Redesigning a minibinder against QueH

The target is bacterial epoxyqueuosine reductase QueH: MIAPNVNYDILFGKLVAEIEKSSQKSEYVHKKLLLHACCAPCSTYCLTQVLPHFEVTLYYANDNITDRDEWQKRLDQLVKLVGIVNEGKFDVQPVAPLRLVVRDFAPERFFATAKGLEQAPEGGARCDKCFRLRLGDTAEYAEQHGFDYFGTTLTVSPYKNSKLLNAVGEELATGNALWLPADFKKRDGYNKSVQLSEKYGLYRQHYCGCAFSKQNIRLAQN

The starting minibinder is: MTPEERLEAGLERLAEAVARYVPNPERLGEPTFLDREGRELVLPPSSPEGIAFLERVRRAAARR

Backbone model:
């Protein structure tokens, strides 16, 4: 049973505190975290919070980014960030080398999911199915590859509902891989992600990446 | 495009990103590429797949 008004940043902090106590044992093996990432900026602050505590793999699986050039630009920046971390130049040091899994460009899966919802408002039914598609892919990969946890960077965004994302993640955690409860917008996480992105010269996007979000931005700018 | 042509194009695009942004590609942390056909390619630097991938990176870097 999930209590109303759960503070997922507090739950994250409690989990990390337990991990830090366990990590003082000489035979401790770091838990493996699969962290869904849509872009480099949203990953920067999130990585400062997880790299000291987990063996982290970023999961770039974003069928919703329907424009190939945008998909590629975001991947390029994420590769840049992984390089910065593994060369020891990031703000925190990882407990194991940061890994990257790239799911190839395949927007047809998103278009199939969005069928019948093309006119839904931003943040509505289409976006809910979009989150379920992306986090579902993450959960399946995590289970198939023996990850202890899976999570997302998406809660760093002021435009995303953290309670909804955590509820979806908890629902999807049906096997051995546990959902990582978190709210990365807490403790000024969005502003910190902007500052880190500027520090490392990372591309900051202005839309979620899907064709329907891009169309809405153009219409609103009239 | 055939499945093989899509795989080659995907690996080339990843190699271009590495060449552009990662000075020491051996330190990339053993990336994995999941193609559209469900094929999973783990690219550790010492494997044949990783060696071939690093050659792609070197060729891409030379073109810059």
């Amino acid at each position: 049973m999930i209590a109303p008004n759960v503070n997922y940043d507090i739950l994250f902090g409690k989990l990390v505190a337990e991990i830090e106590k366990s990590s003082q044992k000489s035979e401790y093996v770091h838990k493996k975290l699969l962290l869904h990432a849509c872009c480099a900026p949203c990953s920067t602050y999130c990585l400062t919070q997880v790299l000291p505590h987990f063996e982290v793999t970023l999961y770039y699986a974003n069928d919703n980014i329907t424009d190939r050039d945008e998909w590629q630009k975001r991947l390029d920046q994420l590769v840049k960030l992984v390089g910065i971390v593994n060369e020891g130049k990031f703000d925190v040091q990882p407990v194991a080398p940061l890994r990257l899994v790239v799911r190839d460009f395949a927007p047809e899966r998103f278009f199939a999911t969005a069928k019948g919802l093309e006119q839904a408002p931003e943040g509505g039914a289409r976006c809910d199915k979009c989150f379920r598609l992306r986090l579902g892919d993450t959960a399946e990969y995590a289970e198939q590859h023996g990850f202890d946890y899976f999570g997302t960077t998406l809660t760093v965004s002021p435009y995303k509902n953290s309670k909804l994302l955590n509820a979806v993640g908890e629902e999807l955690a049906t096997g051995n891989a546990l959902w990582l409860p978190a709210d990365f917008k807490k403790r000024d996480g969005y502003n910190k992600s902007v500052q880190l992105s500027e520090k490392y010269g990372l591309y900051r996007q202005h839309y979620c990446g899907c064709a329907f979000s891009k169309q809405n931005i153009r219409l609103a700018q009239n | 495009m055939t499945p093989e042509e899509r795989l080659e194009a995907g690996l080339e695009r990843l190699a271009e990103a590495v060449a552009r942004y990662v000075p020491n590609p051996e330190r990339l942390g053993e990336p994995t590429f999941l193609d559209r056909e469900g094929r999973e390619l783990v690219l550790p630097p010492s494997s044949p797949e990783g060696i071939a991938f690093l050659e792609r990176v070197r060729r891409a870097a030379a073109r810059r």

All structures and outcomes here are computed, not measured.

1. The first change, R27K, alters a binder loop residue that makes a backbone hydrogen bond to target Asn86. Is predicted binding an improvement or a regression over the start? An improvement. Lys27 keeps that bond, and the contacts do not explain the gain. This variant becomes the parent, the design on which trials build until another surpasses it.

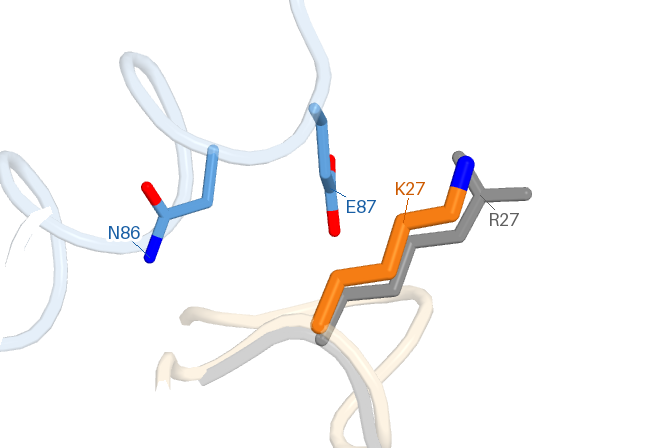
R27K near target Asn86 and Glu87, with the old side chain gray, the new one orange and target residues blue. Only one of the repeated predictions is pictured each time, with dashes for its possible hydrogen bonds; some don't hold up in repeat predictions, and the text doesn't count them.

2. Binder Gly29 grazes the target, Glu30 pairs with its Arg99, Phe33 rests on its Val102 and Asp104, and Glu40 hydrogen-bonds to its Tyr141 and His145. What do G29Q, E30K, F33Q and E40A do to predicted affinity? They reduce it sharply. No reliable complex emerges, perhaps because a salt bridge, aromatic packing and hydrogen bonds are sacrificed together.

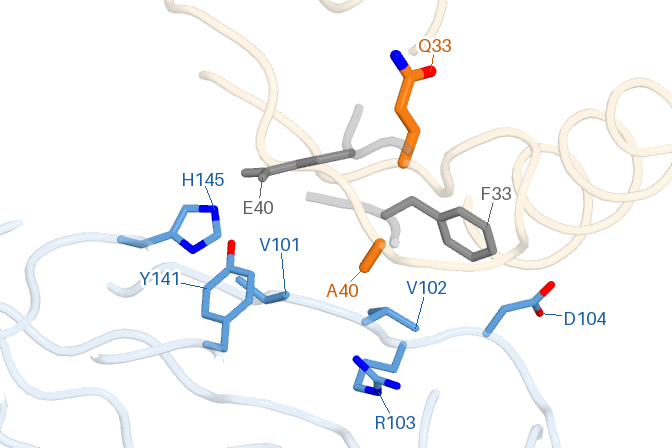
E40A and F33Q, overlaid on the parent's pose, near target Val102, Asp104, Tyr141 and His145.

3. Binder Thr32 and Leu34 pair backbone to backbone with the target strand around Val102, while binder Glu4 and Gly29 make little or no contact. True or false: E4S, G29P, T32V and L34T would favor modelled binding? False; they strongly disfavor it. Val32 and Thr34 only skim the target, so lost strand pairing is the likely cause.

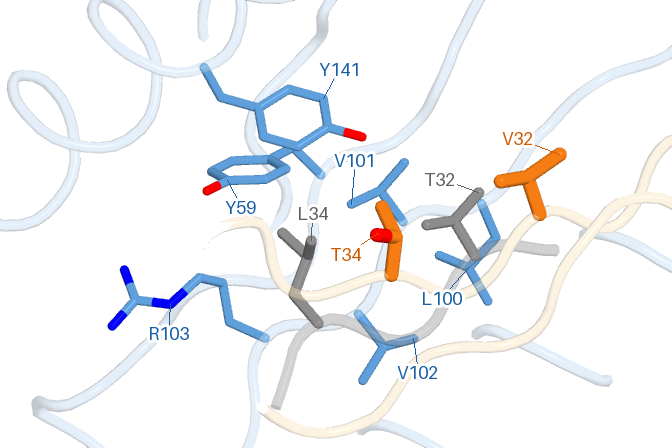
L34T and T32V beside target Leu100, Val101, Val102 and Tyr141.

4. Binder Leu14 and Val18 brush target Val79, while Glu30 and Arg36 form salt bridges with target Arg99 and Glu108. What would you predict for target engagement after L14M, V18A, E30K and R36E? Probably weaker engagement. Met14 gains packing on target Leu75, Val79 and Leu100, but the charge reversals break both bridges, which may outweigh it.

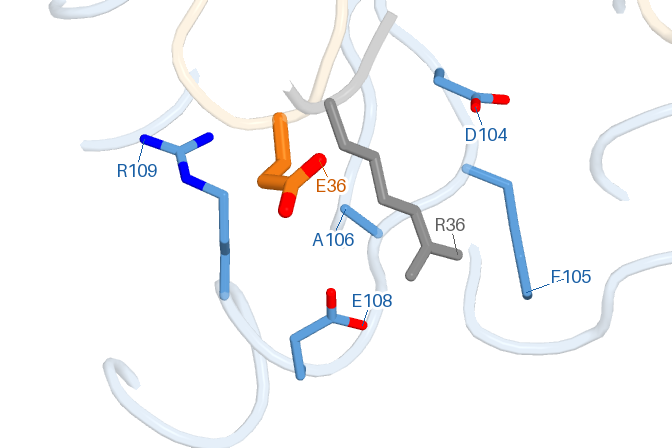
R36E near target Phe105, Ala106 and Glu108.

5. Binder Arg13 contacts target Arg68 and Gln72, Val22 covers target Val79 and Gly83, Thr32 pairs with the target strand, and Arg36 reaches target Glu108. Is the R13E, V22A, T32M, R36N variant predicted to bind more strongly or more weakly than the parent? Far more weakly. The binder cannot be placed reliably, and no single change can be blamed.

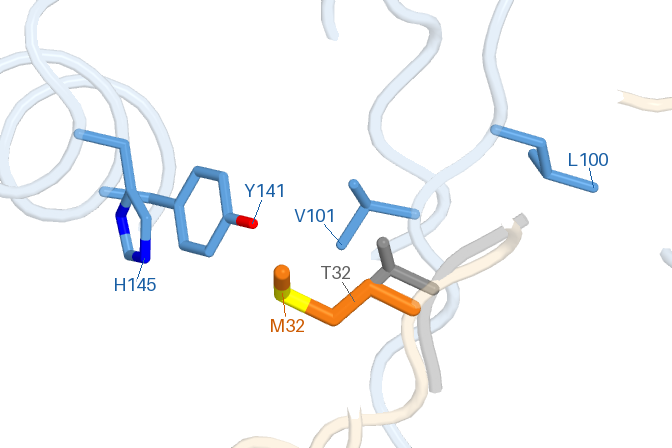
T32M beside target Leu100, Val101, Tyr141 and His145.

6. Ala17, in the binder's first helix, sits against target Asp76 and Val79. In computed binding, is A17L an improvement or a regression? A large regression. No convincing bound arrangement remains, suggesting that the helices meet too closely here to admit leucine.

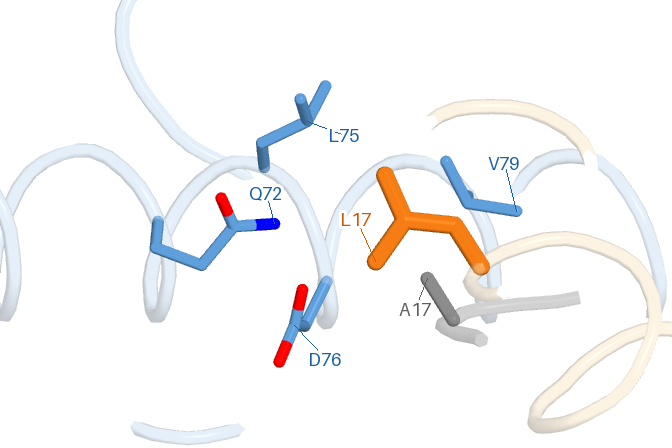
A17L facing target Gln72, Leu75, Asp76 and Val79.

7. Binder Leu28 leans on target Val82, Gly29 makes glancing contacts, and Glu30 and Arg36 hold their salt bridges. What do L28N, G29P, E30P and R36G do to expected affinity? They reduce it. Asn28 hydrogen-bonds to target Glu87 and Pro29 meets target Pro97 and Arg99, apparently too little to repay the lost bridges and leucine packing.

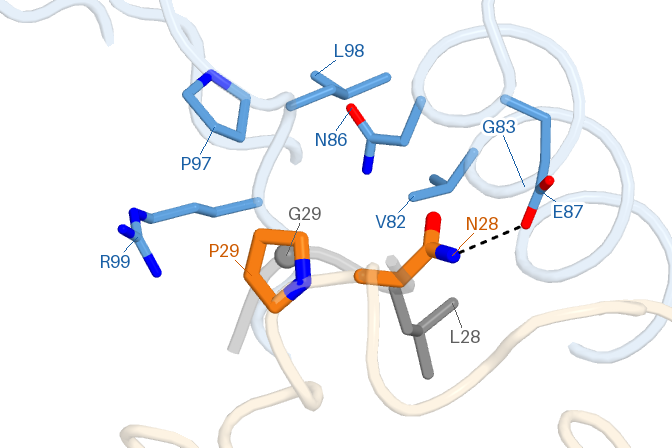
L28N and G29P near target Val82, Glu87, Pro97 and Arg99.

8. Binder Val18, Val22 and Leu28 line the target helix around Val79 and Val82, and binder Lys27 bonds to target Asn86. True or false: V18L, V22N, K27L and L28R would favor predicted binding? False; it falls steeply. Leu18 and Leu27 add packing, but Asn22 loses target Val79 and Arg28 scarcely reaches target Val82. These nonpolar spots probably suit polar replacements poorly.

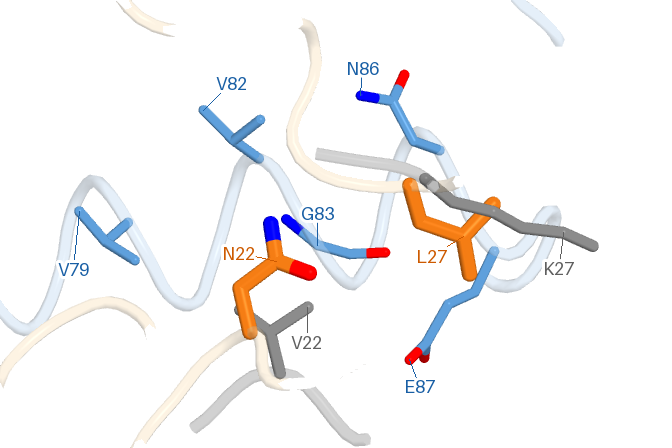
V22N and K27L along target Val79, Gly83, Asn86 and Glu87.

9. Binder Phe33 lies against target Val102 and Asp104, whereas binder Val18, Ala19 and Gly29 touch little or nothing. What is your prediction for engagement with V18L, A19L, G29P and F33Y? Probably much weaker engagement. Tyr33 adds a hydrogen bond to target Asp104, and Leu18 and Pro29 gain packing. However, bonds to target Gln77 and Glu87 disappear, possibly because the binder's helix and loop shift.

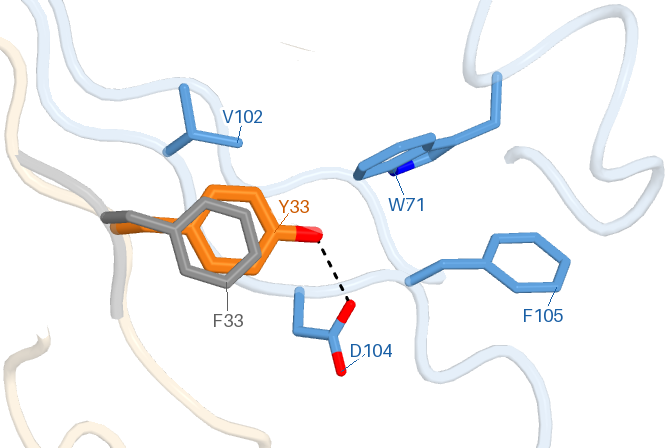
F33Y near target Trp71, Val102 and Asp104.

10. Besides pairing with the target strand, binder Leu34 presses against target Arg103 and Tyr141. Is L34E a stronger or weaker binder in the model? Much weaker. Yet Glu34 keeps the pairing and adds a salt bridge to target Arg103 and a hydrogen bond to target Tyr59. Stripping water from its charge may cost more than these bonds return.

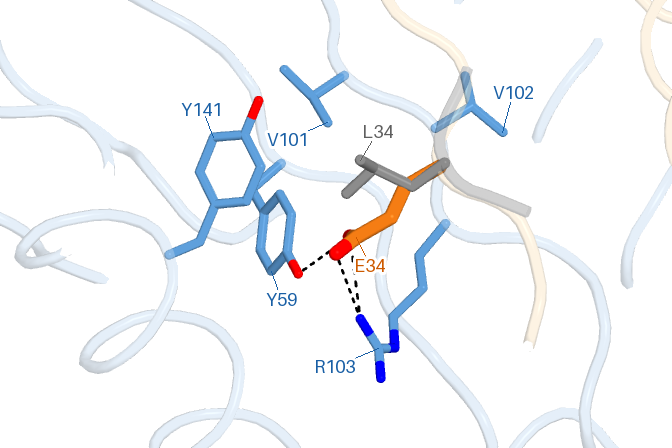
L34E among target Tyr59, Arg103 and Tyr141.

11. Binder Tyr21 touches target Asp76, Gln77 and Lys80, Leu28 covers target Val82, and binder Thr32 and Leu34 hold the strand. Are Y21F, L28R, T32V and L34I a predicted improvement or regression? A large regression. The strand pairing survives, but Phe21 cannot hydrogen-bond to target Gln77 and Arg28 largely leaves target Val82. The lost nonpolar packing is a plausible contributor.

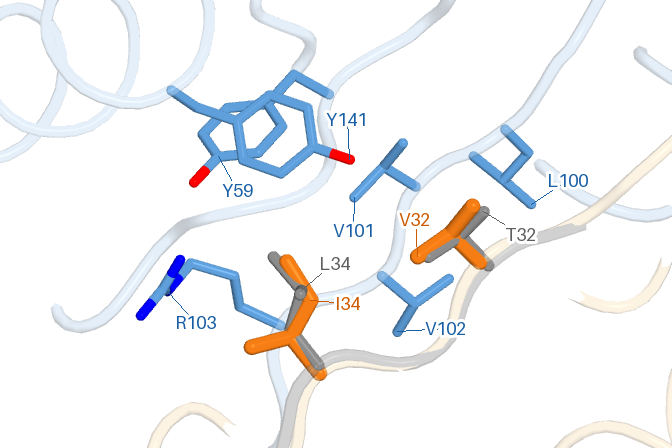
L34I and T32V beside target Val101, Arg103 and Tyr141.

12. Binder Gly29 and Asp35 only brush the target, Thr32 pairs with its strand, and Glu40 bonds to its Tyr141 and His145. What do G29S, T32V, D35R and E40I do to computed affinity? They lower it greatly. No trustworthy complex forms. Losing Glu40's hydrogen bonds may matter, though the changes cannot be separated.

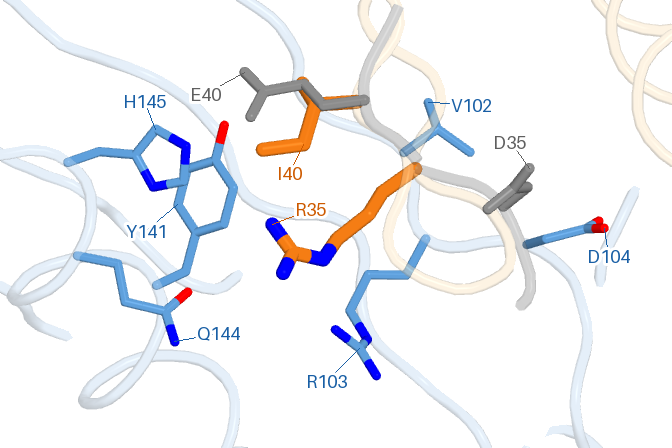
D35R and E40I, overlaid on the parent's pose, near target Asp104, Tyr141 and His145.

13. Pro31, in the binder's first strand, lightly contacts target Leu100. True or false: P31A would favor predicted binding? False; it is about unchanged, and the parent stays. Binder Glu30 gains a backbone bond to target Leu100 while binder Lys27 loses its bond to target Asn86, perhaps an even trade.

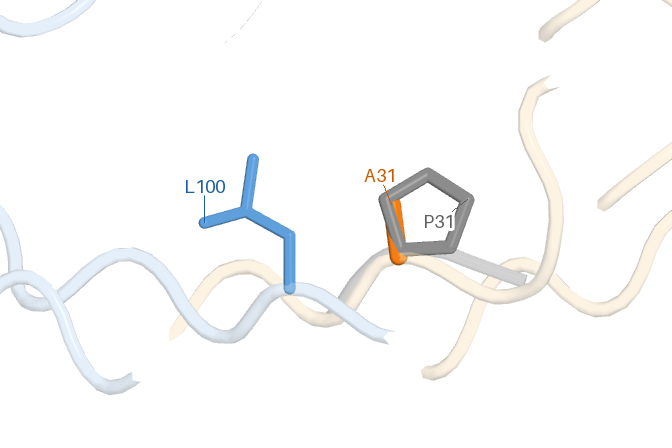
P31A beside target Leu100.

14. Binder Val22, Lys27 and Leu28 meet target Val79, Asn86 and Val82 respectively, and binder Pro31 grazes target Leu100. What consequence would you predict for V22K, K27Q, L28R and P31A? Probably far weaker engagement. The binder finds no dependable position. Since P31A alone is tolerated, the new charges facing nonpolar target residues are likelier culprits.

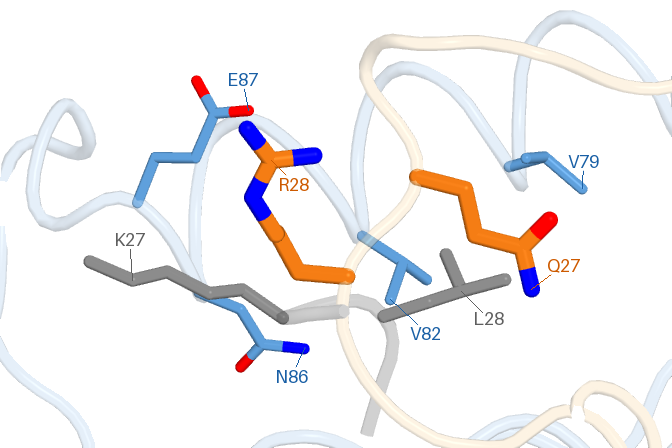
L28R and K27Q near target Val82, Asn86 and Glu87.

15. Binder Tyr21 rests on target Asp76 and Lys80, and Leu34 on target Arg103 and Tyr141; binder Pro31 and Ile51 make little or no contact. Is the Y21Q, P31A, L34I, I51R variant a stronger or weaker predicted binder? Stronger, and it becomes the parent. Gln21 keeps the packing and hydrogen-bonds to target Asp76, while Ile34 adds target Val101. Binder Arg13 and Arg20 gain salt bridges to target Asp104 and Asp76. Any of these may help, but no change earns individual credit.

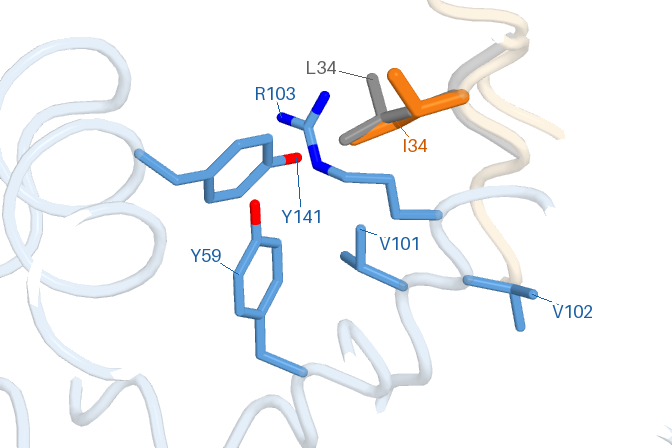
L34I among target Val101, Arg103 and Tyr141.

16. Binder Phe33 sits on target Val102 and Asp104, while binder Glu37, Leu41 and Pro44 have no lasting target contact. Are F33L, E37D, L41V and P44R an improvement or a regression in predicted binding? An improvement, and all four are kept. Leu33 touches less and the others still make no stable contact, but binder Arg13 now packs against target Trp71, and Ala17 against target Leu75. The smaller residue 33 may let the helix settle, although it is not tested alone.

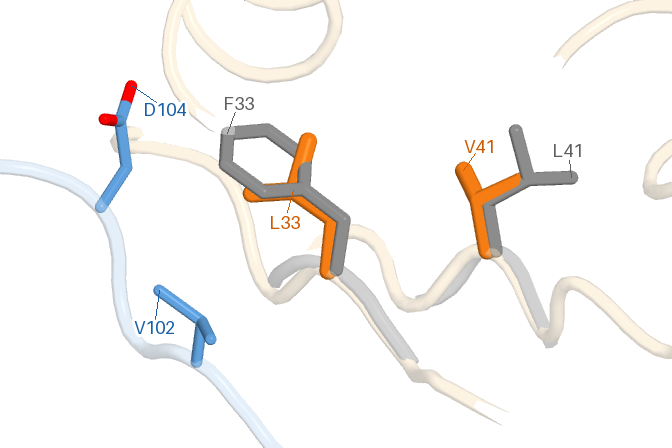
F33L and L41V with target Val102 and Asp104.

The best design carries R27K and the changes from trials 15 and 16, and is predicted to bind far better than the start: MTPEERLEAGLERLAEAVARQVPNPEKLGEATLIDRDGREVVLRPSSPEGRAFLERVRRAAARR

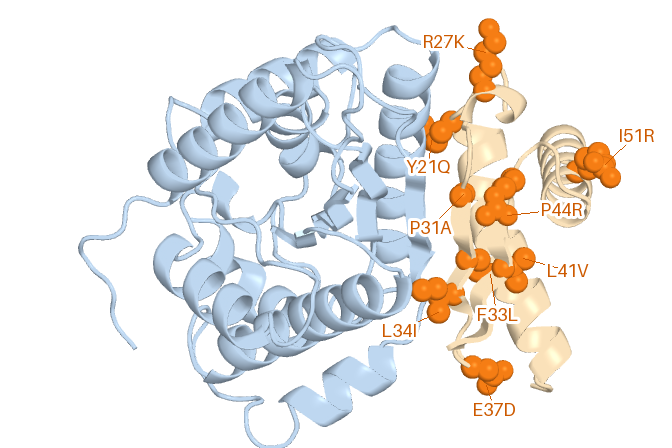
The final complex, with the target pale blue, the binder pale orange and side chains that differ from the start as orange spheres.

The predictions favor a binder that grips both a helix and a strand of QueH. Against the target helix, they favor a small Ala17, nonpolar Val22 and Leu28, and Arg20 and Gln21 as polar partners for target Asp76. Along the target strand, they favor backbone pairing through binder Thr32 and position 34, with a nonpolar side chain such as isoleucine at 34. Around these, binder Arg13, Glu30 and Arg36 complement the charges of target Asp104, Arg99 and Glu108, and binder Glu40 hydrogen-bonds to target His145.

The clearest things to avoid, each tested alone, are leucine's bulk at 17 and a negative charge at 34. Combined changes also argue, less directly, against polar residues at 22 and 28 and against removing the charged partners. Added contacts alone do not ensure better predicted binding.